Engineer: The target is an excisionase family DNA binding protein from Pseudomonadota: MGTLVTVDINGAADMMKVHPKTILDLIRDGVLPAARIGRAYVLLSKDVLDYVQQQITNQTAERLAIQGRQIRPPDKRPRRTRRSPPNL

The starting nanobody, numbered sequentially along its chain, is: EVQLVESGGGVVQPGGSLRLSCAASGFPTRIDIMYWYRQAAGIERELIASITYYGATKYVDSVKGRFTISRDNSENTMYLQMNSLRAEDTGLYYCTAKQAYIDADGDARYREYWGQGTLVTVSS

In silico complex, binder last:
Amino acid sequence: MGTLVTVDINGAADMMKVHPKTILDLIRDGVLPAARIGRAYVLLSKDVLDYVQQQITNQTAERLAIQGRQIRPPDKRPRRTRRSPPNL
Amino acid sequence: EVQLVESGGGVVQPGGSLRLSCAASGFPTRIDIMYWYRQAAGIERELIASITYYGATKYVDSVKGRFTISRDNSENTMYLQMNSLRAEDTGLYYCTAKQAYIDADGDARYREYWGQGTLVTVSS
Repeated sequence: MGTLVTVDINGAADMMKVHPKTILDLIRDGVLPAARIGRAYVLLSKDVLDYVQQQITNQTAERLAIQGRQIRPPDKRPRRTRRSPPNL
Repeated sequence: EVQLVESGGGVVQPGGSLRLSCAASGFPTRIDIMYWYRQAAGIERELIASITYYGATKYVDSVKGRFTISRDNSENTMYLQMNSLRAEDTGLYYCTAKQAYIDADGDARYREYWGQGTLVTVSS
């Protein structure tokens, strides 16, 4: 039952159906945990799958929220405020 | 729906301590990365610390050793323990968050969220 199988960048990219650069970006930003062992990044497959699950959950929630906005009465008041932060 | 609410700001003497909190609500899943920024009067906002969901932290040199960022993932709350406070730490402290997503082209993108800020005043 272990999800302790390791993958490299290409393996993670295949699991997520994305370009390897996308995996590198997520590693660099700290979204995906990885270790550098020798010249290569190594990830636990469990962590890659957990990230996929979070994207499934978030996007499903977004789709339902869009459907909810389309059917509820008009409400013009903003519910939150967003601003761009400076880069690190 | 999504909100970040800071608290814990106040007036403190030099050398004192404060603990800031940032409560997040309305996020359907974990929050990938959270940050503390500060802004002194007349100066651009400065990133001072960050923490990932997995607990990796970064600090700007001016706060290293004095400030500790942490988070409680079960409560979706981030903290900033500020010790050995100095006059130059005075400012408005903002909580921010980034949520990663993969767009239609397979590229990593981020949504950014900001709180309203909590004021820290270190009086001489």

Analyst: Every structure described here, and every gain, loss or lack of effect, is computed rather than measured.

Engineer: What happens when Pro28 in the binder's CDR1 changes to Gly?

Analyst: The substitution is predicted to be tolerated, with no benefit, so the starting design remains the reference. Proline only grazes the target's Asn58, as does glycine. The binder shifts and its Arg30 gains a hydrogen bond to the backbone of target Val31, but this brings no net advantage.

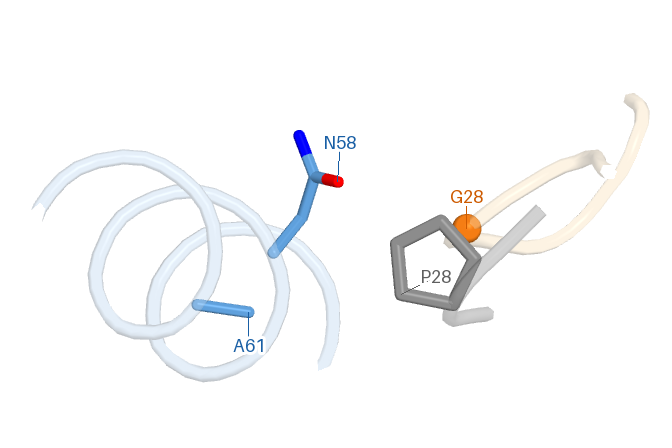
Pro28 to Gly near target Asn58 and Ala61, with the old side chain gray, the new one orange and target residues blue. Throughout, dashed lines are the polar contacts of just the one model drawn; a bond that most other predictions lack is treated as absent in the text.

Engineer: What about Thr52 to His in CDR2, together with Ala100 to Phe and Ala108 to Gln in CDR3?

Analyst: That combination is strongly disfavored by the calculation. The small original residues rest against the target's Gly30, Val31 and Leu26, respectively, and the variant has no reliable placement. All the replacements are larger, so crowding is plausible, though this step cannot assign blame to any one.

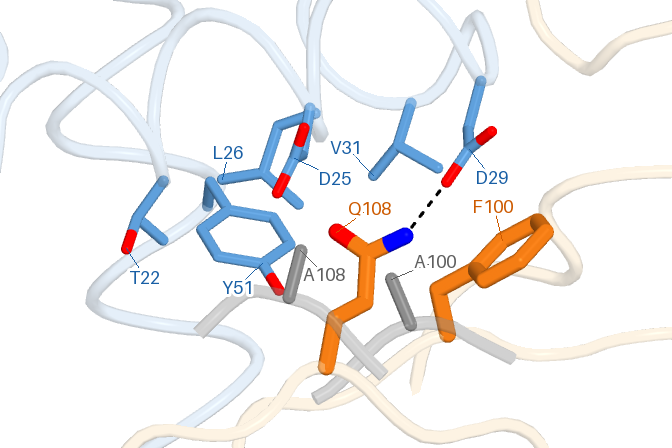
Ala100 to Phe and Ala108 to Gln, with target Thr22, Leu26, Val31 and Tyr51.

Engineer: How does Tyr110 to Val in CDR3 fare?

Analyst: It gives a poorer predicted binder. The tyrosine lies against target Asp29 and hydrogen bonds to it, whereas the valine variant's binding mode is uncertain. Valine is short and its side chain has no donor, so it probably offers a carboxylate little.

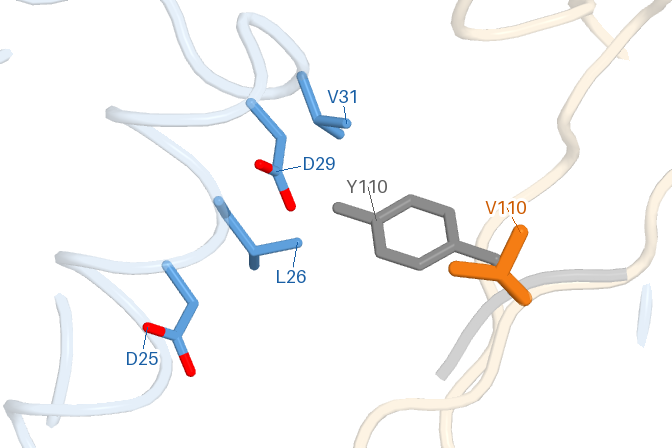
Tyr110 to Val laid onto the earlier pose, with target Leu26, Asp29 and Val31.

Engineer: And Ile33 to Val in CDR1?

Analyst: The modelled interface is about as good as before, and the reference stays. Isoleucine only brushes the target's Asp29 and Val31, and valine still brushes Asp29. The missing methyl group apparently contributes little.

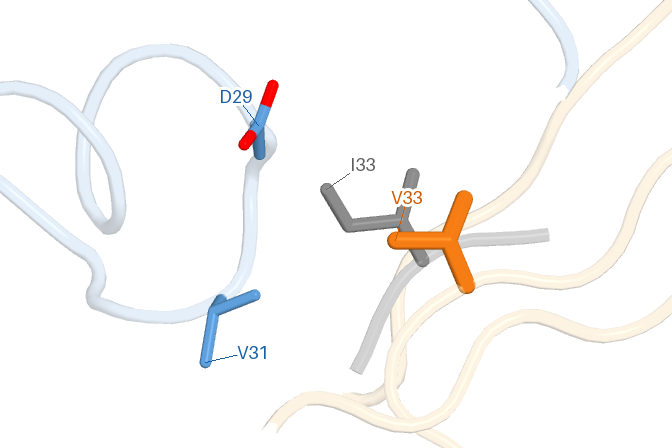
Ile33 to Val beside target Asp29 and Val31.

Engineer: What does Ala108 to Thr do on its own?

Analyst: It is predicted to diminish binding. Alanine's methyl group sits against target Leu26, and with threonine no convincing complex emerges. A branched, partly polar side chain may fit badly against that leucine.

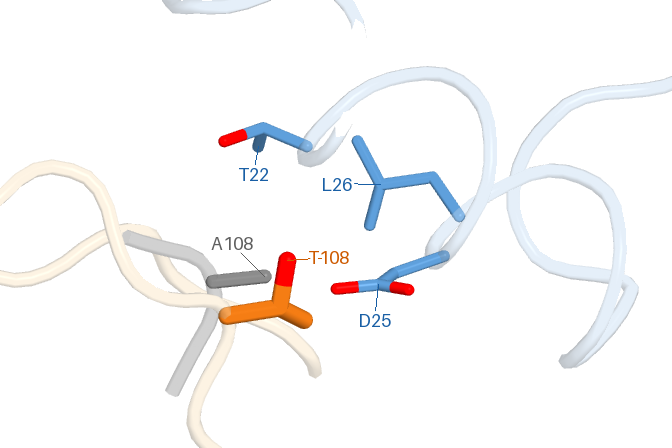
Ala108 to Thr with target Thr22, Asp25 and Leu26.

Engineer: And Thr52 to Gln, also alone?

Analyst: The modelled interface deteriorates. Threonine nestles against target Gly30, while the glutamine variant cannot be placed with confidence. Glycine lets a partner approach the backbone closely, so there may be no room for a longer side chain.

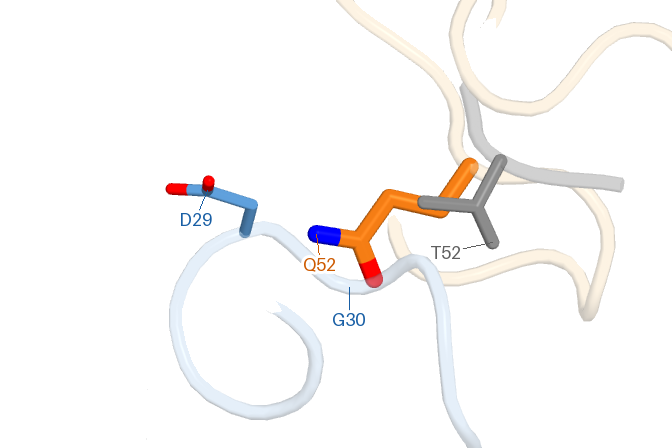
Thr52 to Gln next to target Asp29 and Gly30.

Engineer: The next step is Tyr113 to Asp, at the end of CDR3. What follows?

Analyst: It is predicted to be neutral and is not kept. Tyrosine has no stable partner, whereas aspartate forms a salt bridge with target Arg80, and binder Arg30 again bonds to the backbone of target Val31. The new charge pair may barely repay the cost of shedding water.

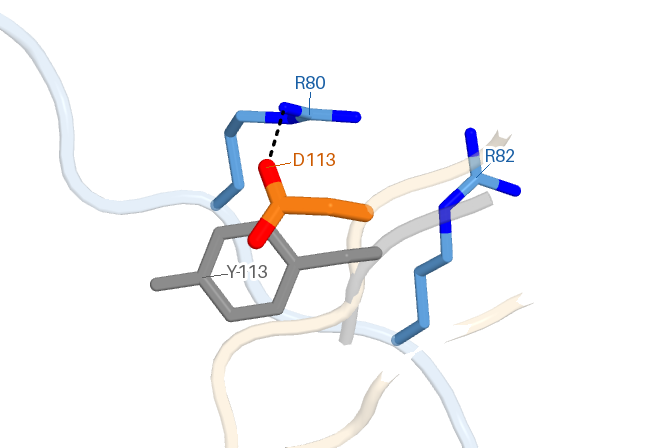
Tyr113 to Asp with target Arg80 and Arg82.

Engineer: What about Tyr54 to Phe in CDR2, with Arg111 to Tyr and Tyr113 to His in CDR3?

Analyst: Together they are predicted to boost binding, and this becomes the reference. Phe54 keeps the ring contact with target Pro33. Tyr111 settles against the target's Pro74 and Asp75, where arginine had no lasting contact, and position 113 remains unengaged. The binder also shifts, and its Arg30 bonds to the backbone of target Val31. No single substitution can take the credit.

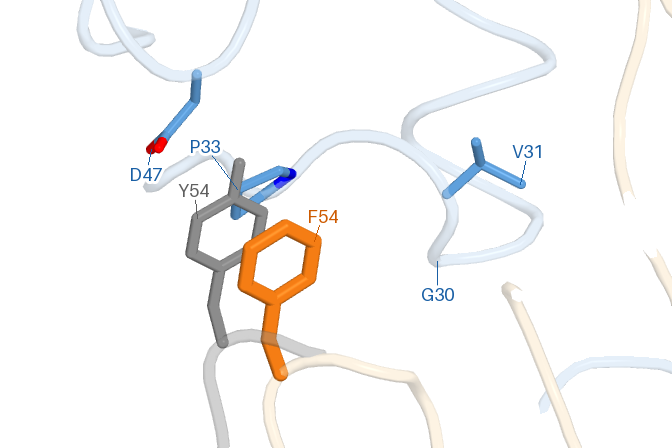
Tyr54 to Phe with target Gly30, Val31, Pro33 and Asp47.

Engineer: From there, how does Tyr59 to Phe in CDR2 compare?

Analyst: The calculation has no real preference, so Tyr59 stays. Either ring only skims target Leu88, which suggests that the hydroxyl does little at the interface.

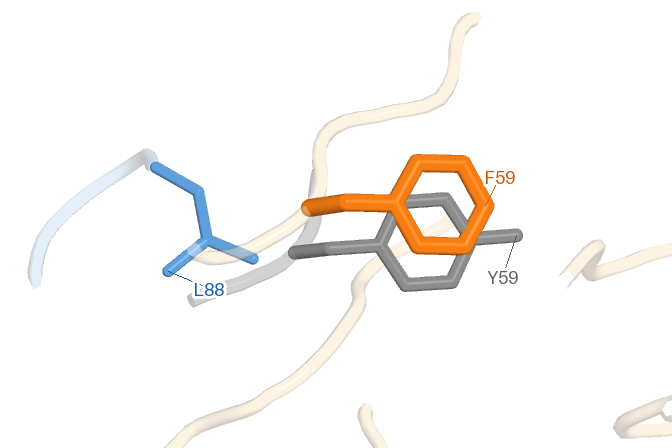
Tyr59 to Phe near target Leu88.

Engineer: What is the effect of Ala100 to Arg?

Analyst: It is predicted to be severely damaging. Alanine fits against target Val31 while its backbone hydrogen bonds to target Gln55, and with arginine the binder finds no dependable position. A long, charged side chain probably cannot be accommodated at this close, nonpolar contact.

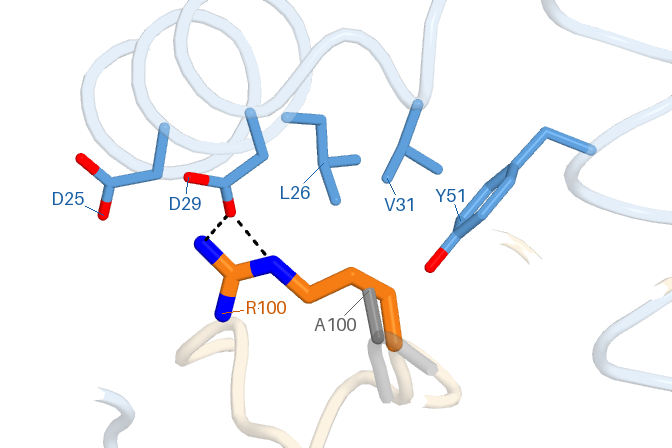
Ala100 to Arg among target Leu26, Asp29, Val31 and Tyr51.

Engineer: And its CDR3 neighbor, Tyr101 to Asn?

Analyst: This is a better predicted binder and the new reference. Tyrosine's hydrogen bond to the backbone of target Asp75 gives way to glancing contacts with the target's Tyr51, Gln55 and Asn58. The gain may come from the adjacent binder residues: the backbones of Ala100 and Ile102 now bond to target Tyr51 and Gln55, respectively, and Ile102 meets target Met16. In exchange, the binder's Ala108, Tyr110 and Tyr111 lose their respective packing against target Leu26, Val31 and Pro74.

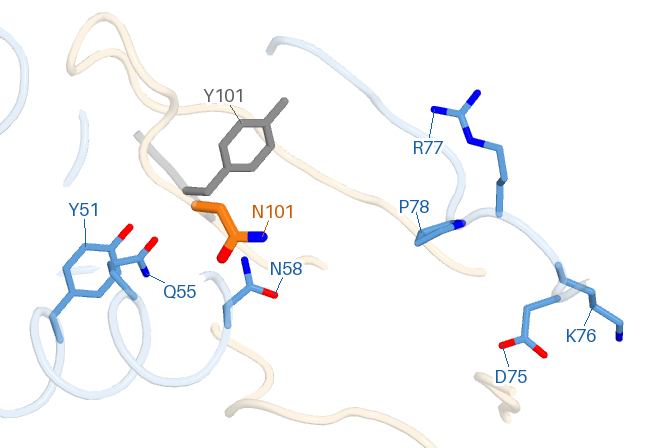
Tyr101 to Asn with target Tyr51, Gln55, Asn58 and Asp75.

Engineer: Tyr110 to Asn is the same exchange further along the loop. How does it do?

Analyst: The modelled interface deteriorates sharply. Tyrosine hydrogen bonds to target Asp29 and leans on both it and target Arg82, but asparagine hardly reaches either. The binder shifts, its Thr52 leaving target Gly30 and its Ile102 leaving target Met16, although Asn101 gains a bond to target Gln55. Polarity without tyrosine's reach seems insufficient.

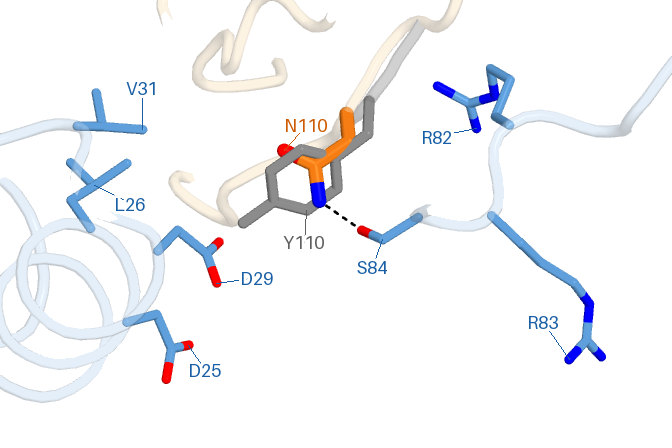
Tyr110 to Asn with target Asp29, Val31 and Arg82.

Engineer: What about reverting Tyr111 to Arg?

Analyst: Predicted binding is essentially unchanged, and the reference keeps tyrosine. Neither residue holds a steady contact now, though binder Asn101 picks up a hydrogen bond to target Asn58. In this background, Tyr111 appears dispensable.

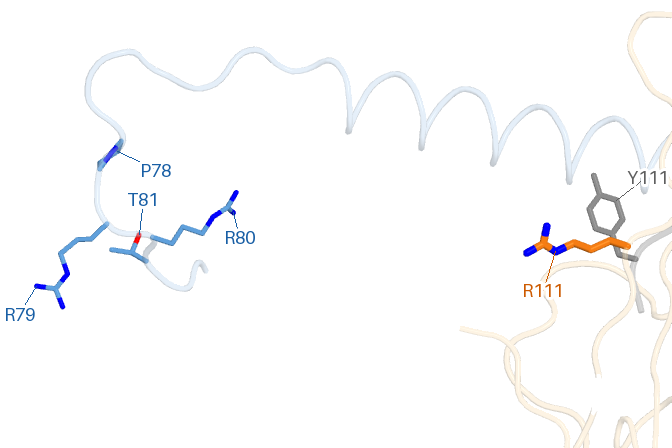
Tyr111 to Arg near target Pro78, Arg79, Arg80 and Thr81.

Engineer: How does the calculation treat Tyr110 to Lys?

Analyst: It is heavily disfavored. Tyrosine's contacts with the target's Asp29 and Arg82 give way to a poorly defined complex. Lysine could in principle pair with aspartate, yet it fares badly, as do valine and asparagine. The site probably needs a broad, rigid ring with a donor at its tip.

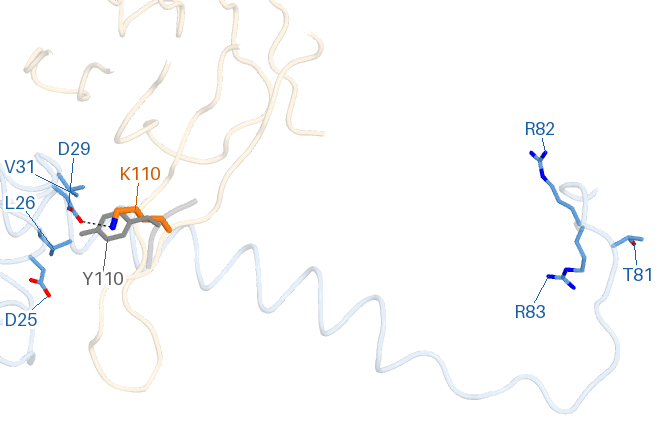
Tyr110 to Lys with target Asp25, Asp29 and Arg82.

Engineer: Back in CDR1, what does Pro28 to Ile do?

Analyst: It is predicted to be advantageous and joins the reference. Proline lightly touches target Thr57, and isoleucine also grazes target Ala61. Since glycine was neutral earlier, added nonpolar surface may matter more than removing proline, but such faint contacts do not fully explain the gain.

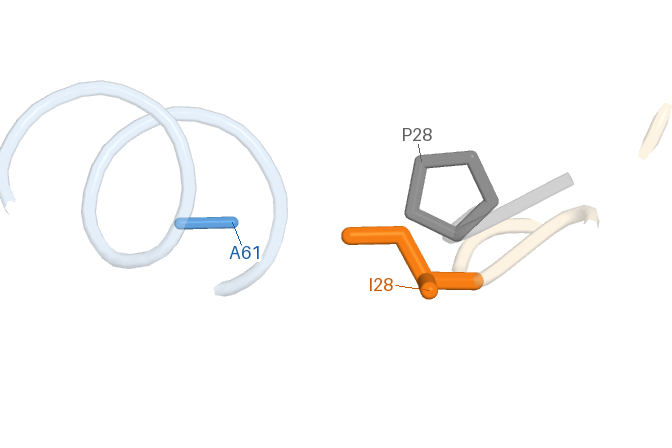
Pro28 to Ile beside target Ala61.

Engineer: And reverting Phe54 to Tyr?

Analyst: That is predicted to be tolerated, with no gain, so Phe54 stays. Both rings rest on target Pro33. Tyrosine adds contact with target Asp47, and binder Tyr111 meets target Pro78, but the shared ring seems to be what counts.

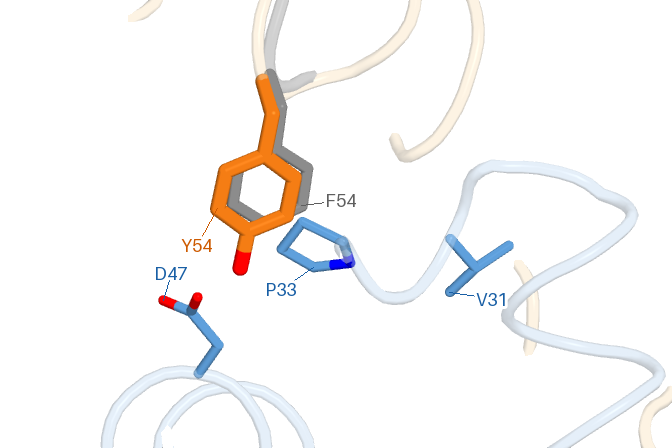
Phe54 to Tyr with target Val31, Pro33 and Asp47.

Engineer: What comes of Arg30 to Ser in CDR1?

Analyst: The result is a far poorer predicted binder. Arginine hydrogen bonds to the backbone of target Val31 and lies along target Gln54, to which its own backbone also bonds. The serine variant has no trustworthy placement, probably because so short a side chain cannot span those sites.

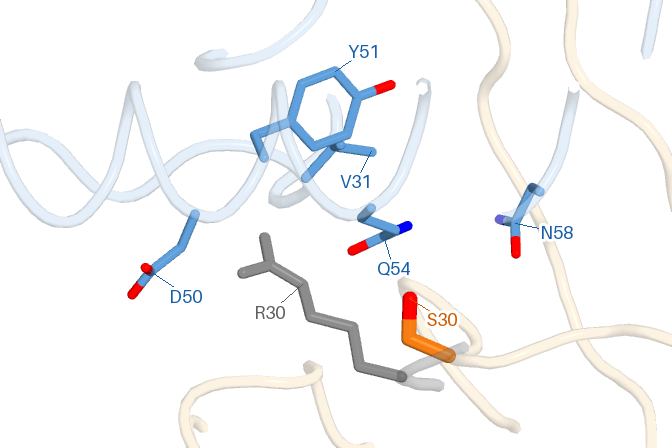
Arg30 to Ser with target Val31, Asp50, Tyr51 and Gln54.

Engineer: Which design comes out best overall?

Analyst: The one carrying Pro28 to Ile, Tyr54 to Phe, Tyr101 to Asn, Arg111 to Tyr and Tyr113 to His. It is a far better predicted binder than the start, with a confidently modelled interface: EVQLVESGGGVVQPGGSLRLSCAASGFITRIDIMYWYRQAAGIERELIASITYFGATKYVDSVKGRFTISRDNSENTMYLQMNSLRAEDTGLYYCTAKQANIDADGDARYYEHWGQGTLVTVSS

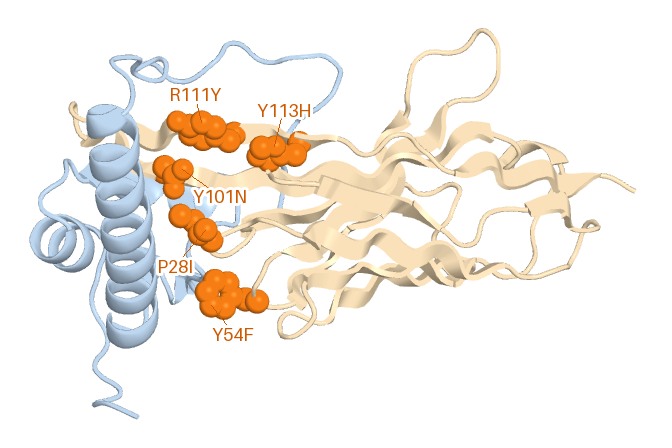
The whole final complex, with the target pale blue, the binder pale orange and side chains that differ from the start as orange spheres.

Engineer: So what does this target want from a binder?

Analyst: The predictions favor covering the target's stretch from Asp29 to Pro33 and its helix from Tyr51 to Asn58. On the binder, that means tyrosine at 110 for Asp29, arginine at 30 to link Val31 and Gln54, and either Phe or Tyr at 54 for Pro33. They also favor isoleucine at 28 and asparagine at 101, with the neighboring CDR3 backbone bonding to the helix and hydrophobic Ile102 against target Met16.

They disfavor enlarging the binder's Thr52, Ala100 or Ala108 in the ways tried, and giving up Arg30 or Tyr110. Single substitutions at binder positions 33, 59, 111 and 113 make little predicted difference, even when one adds a salt bridge.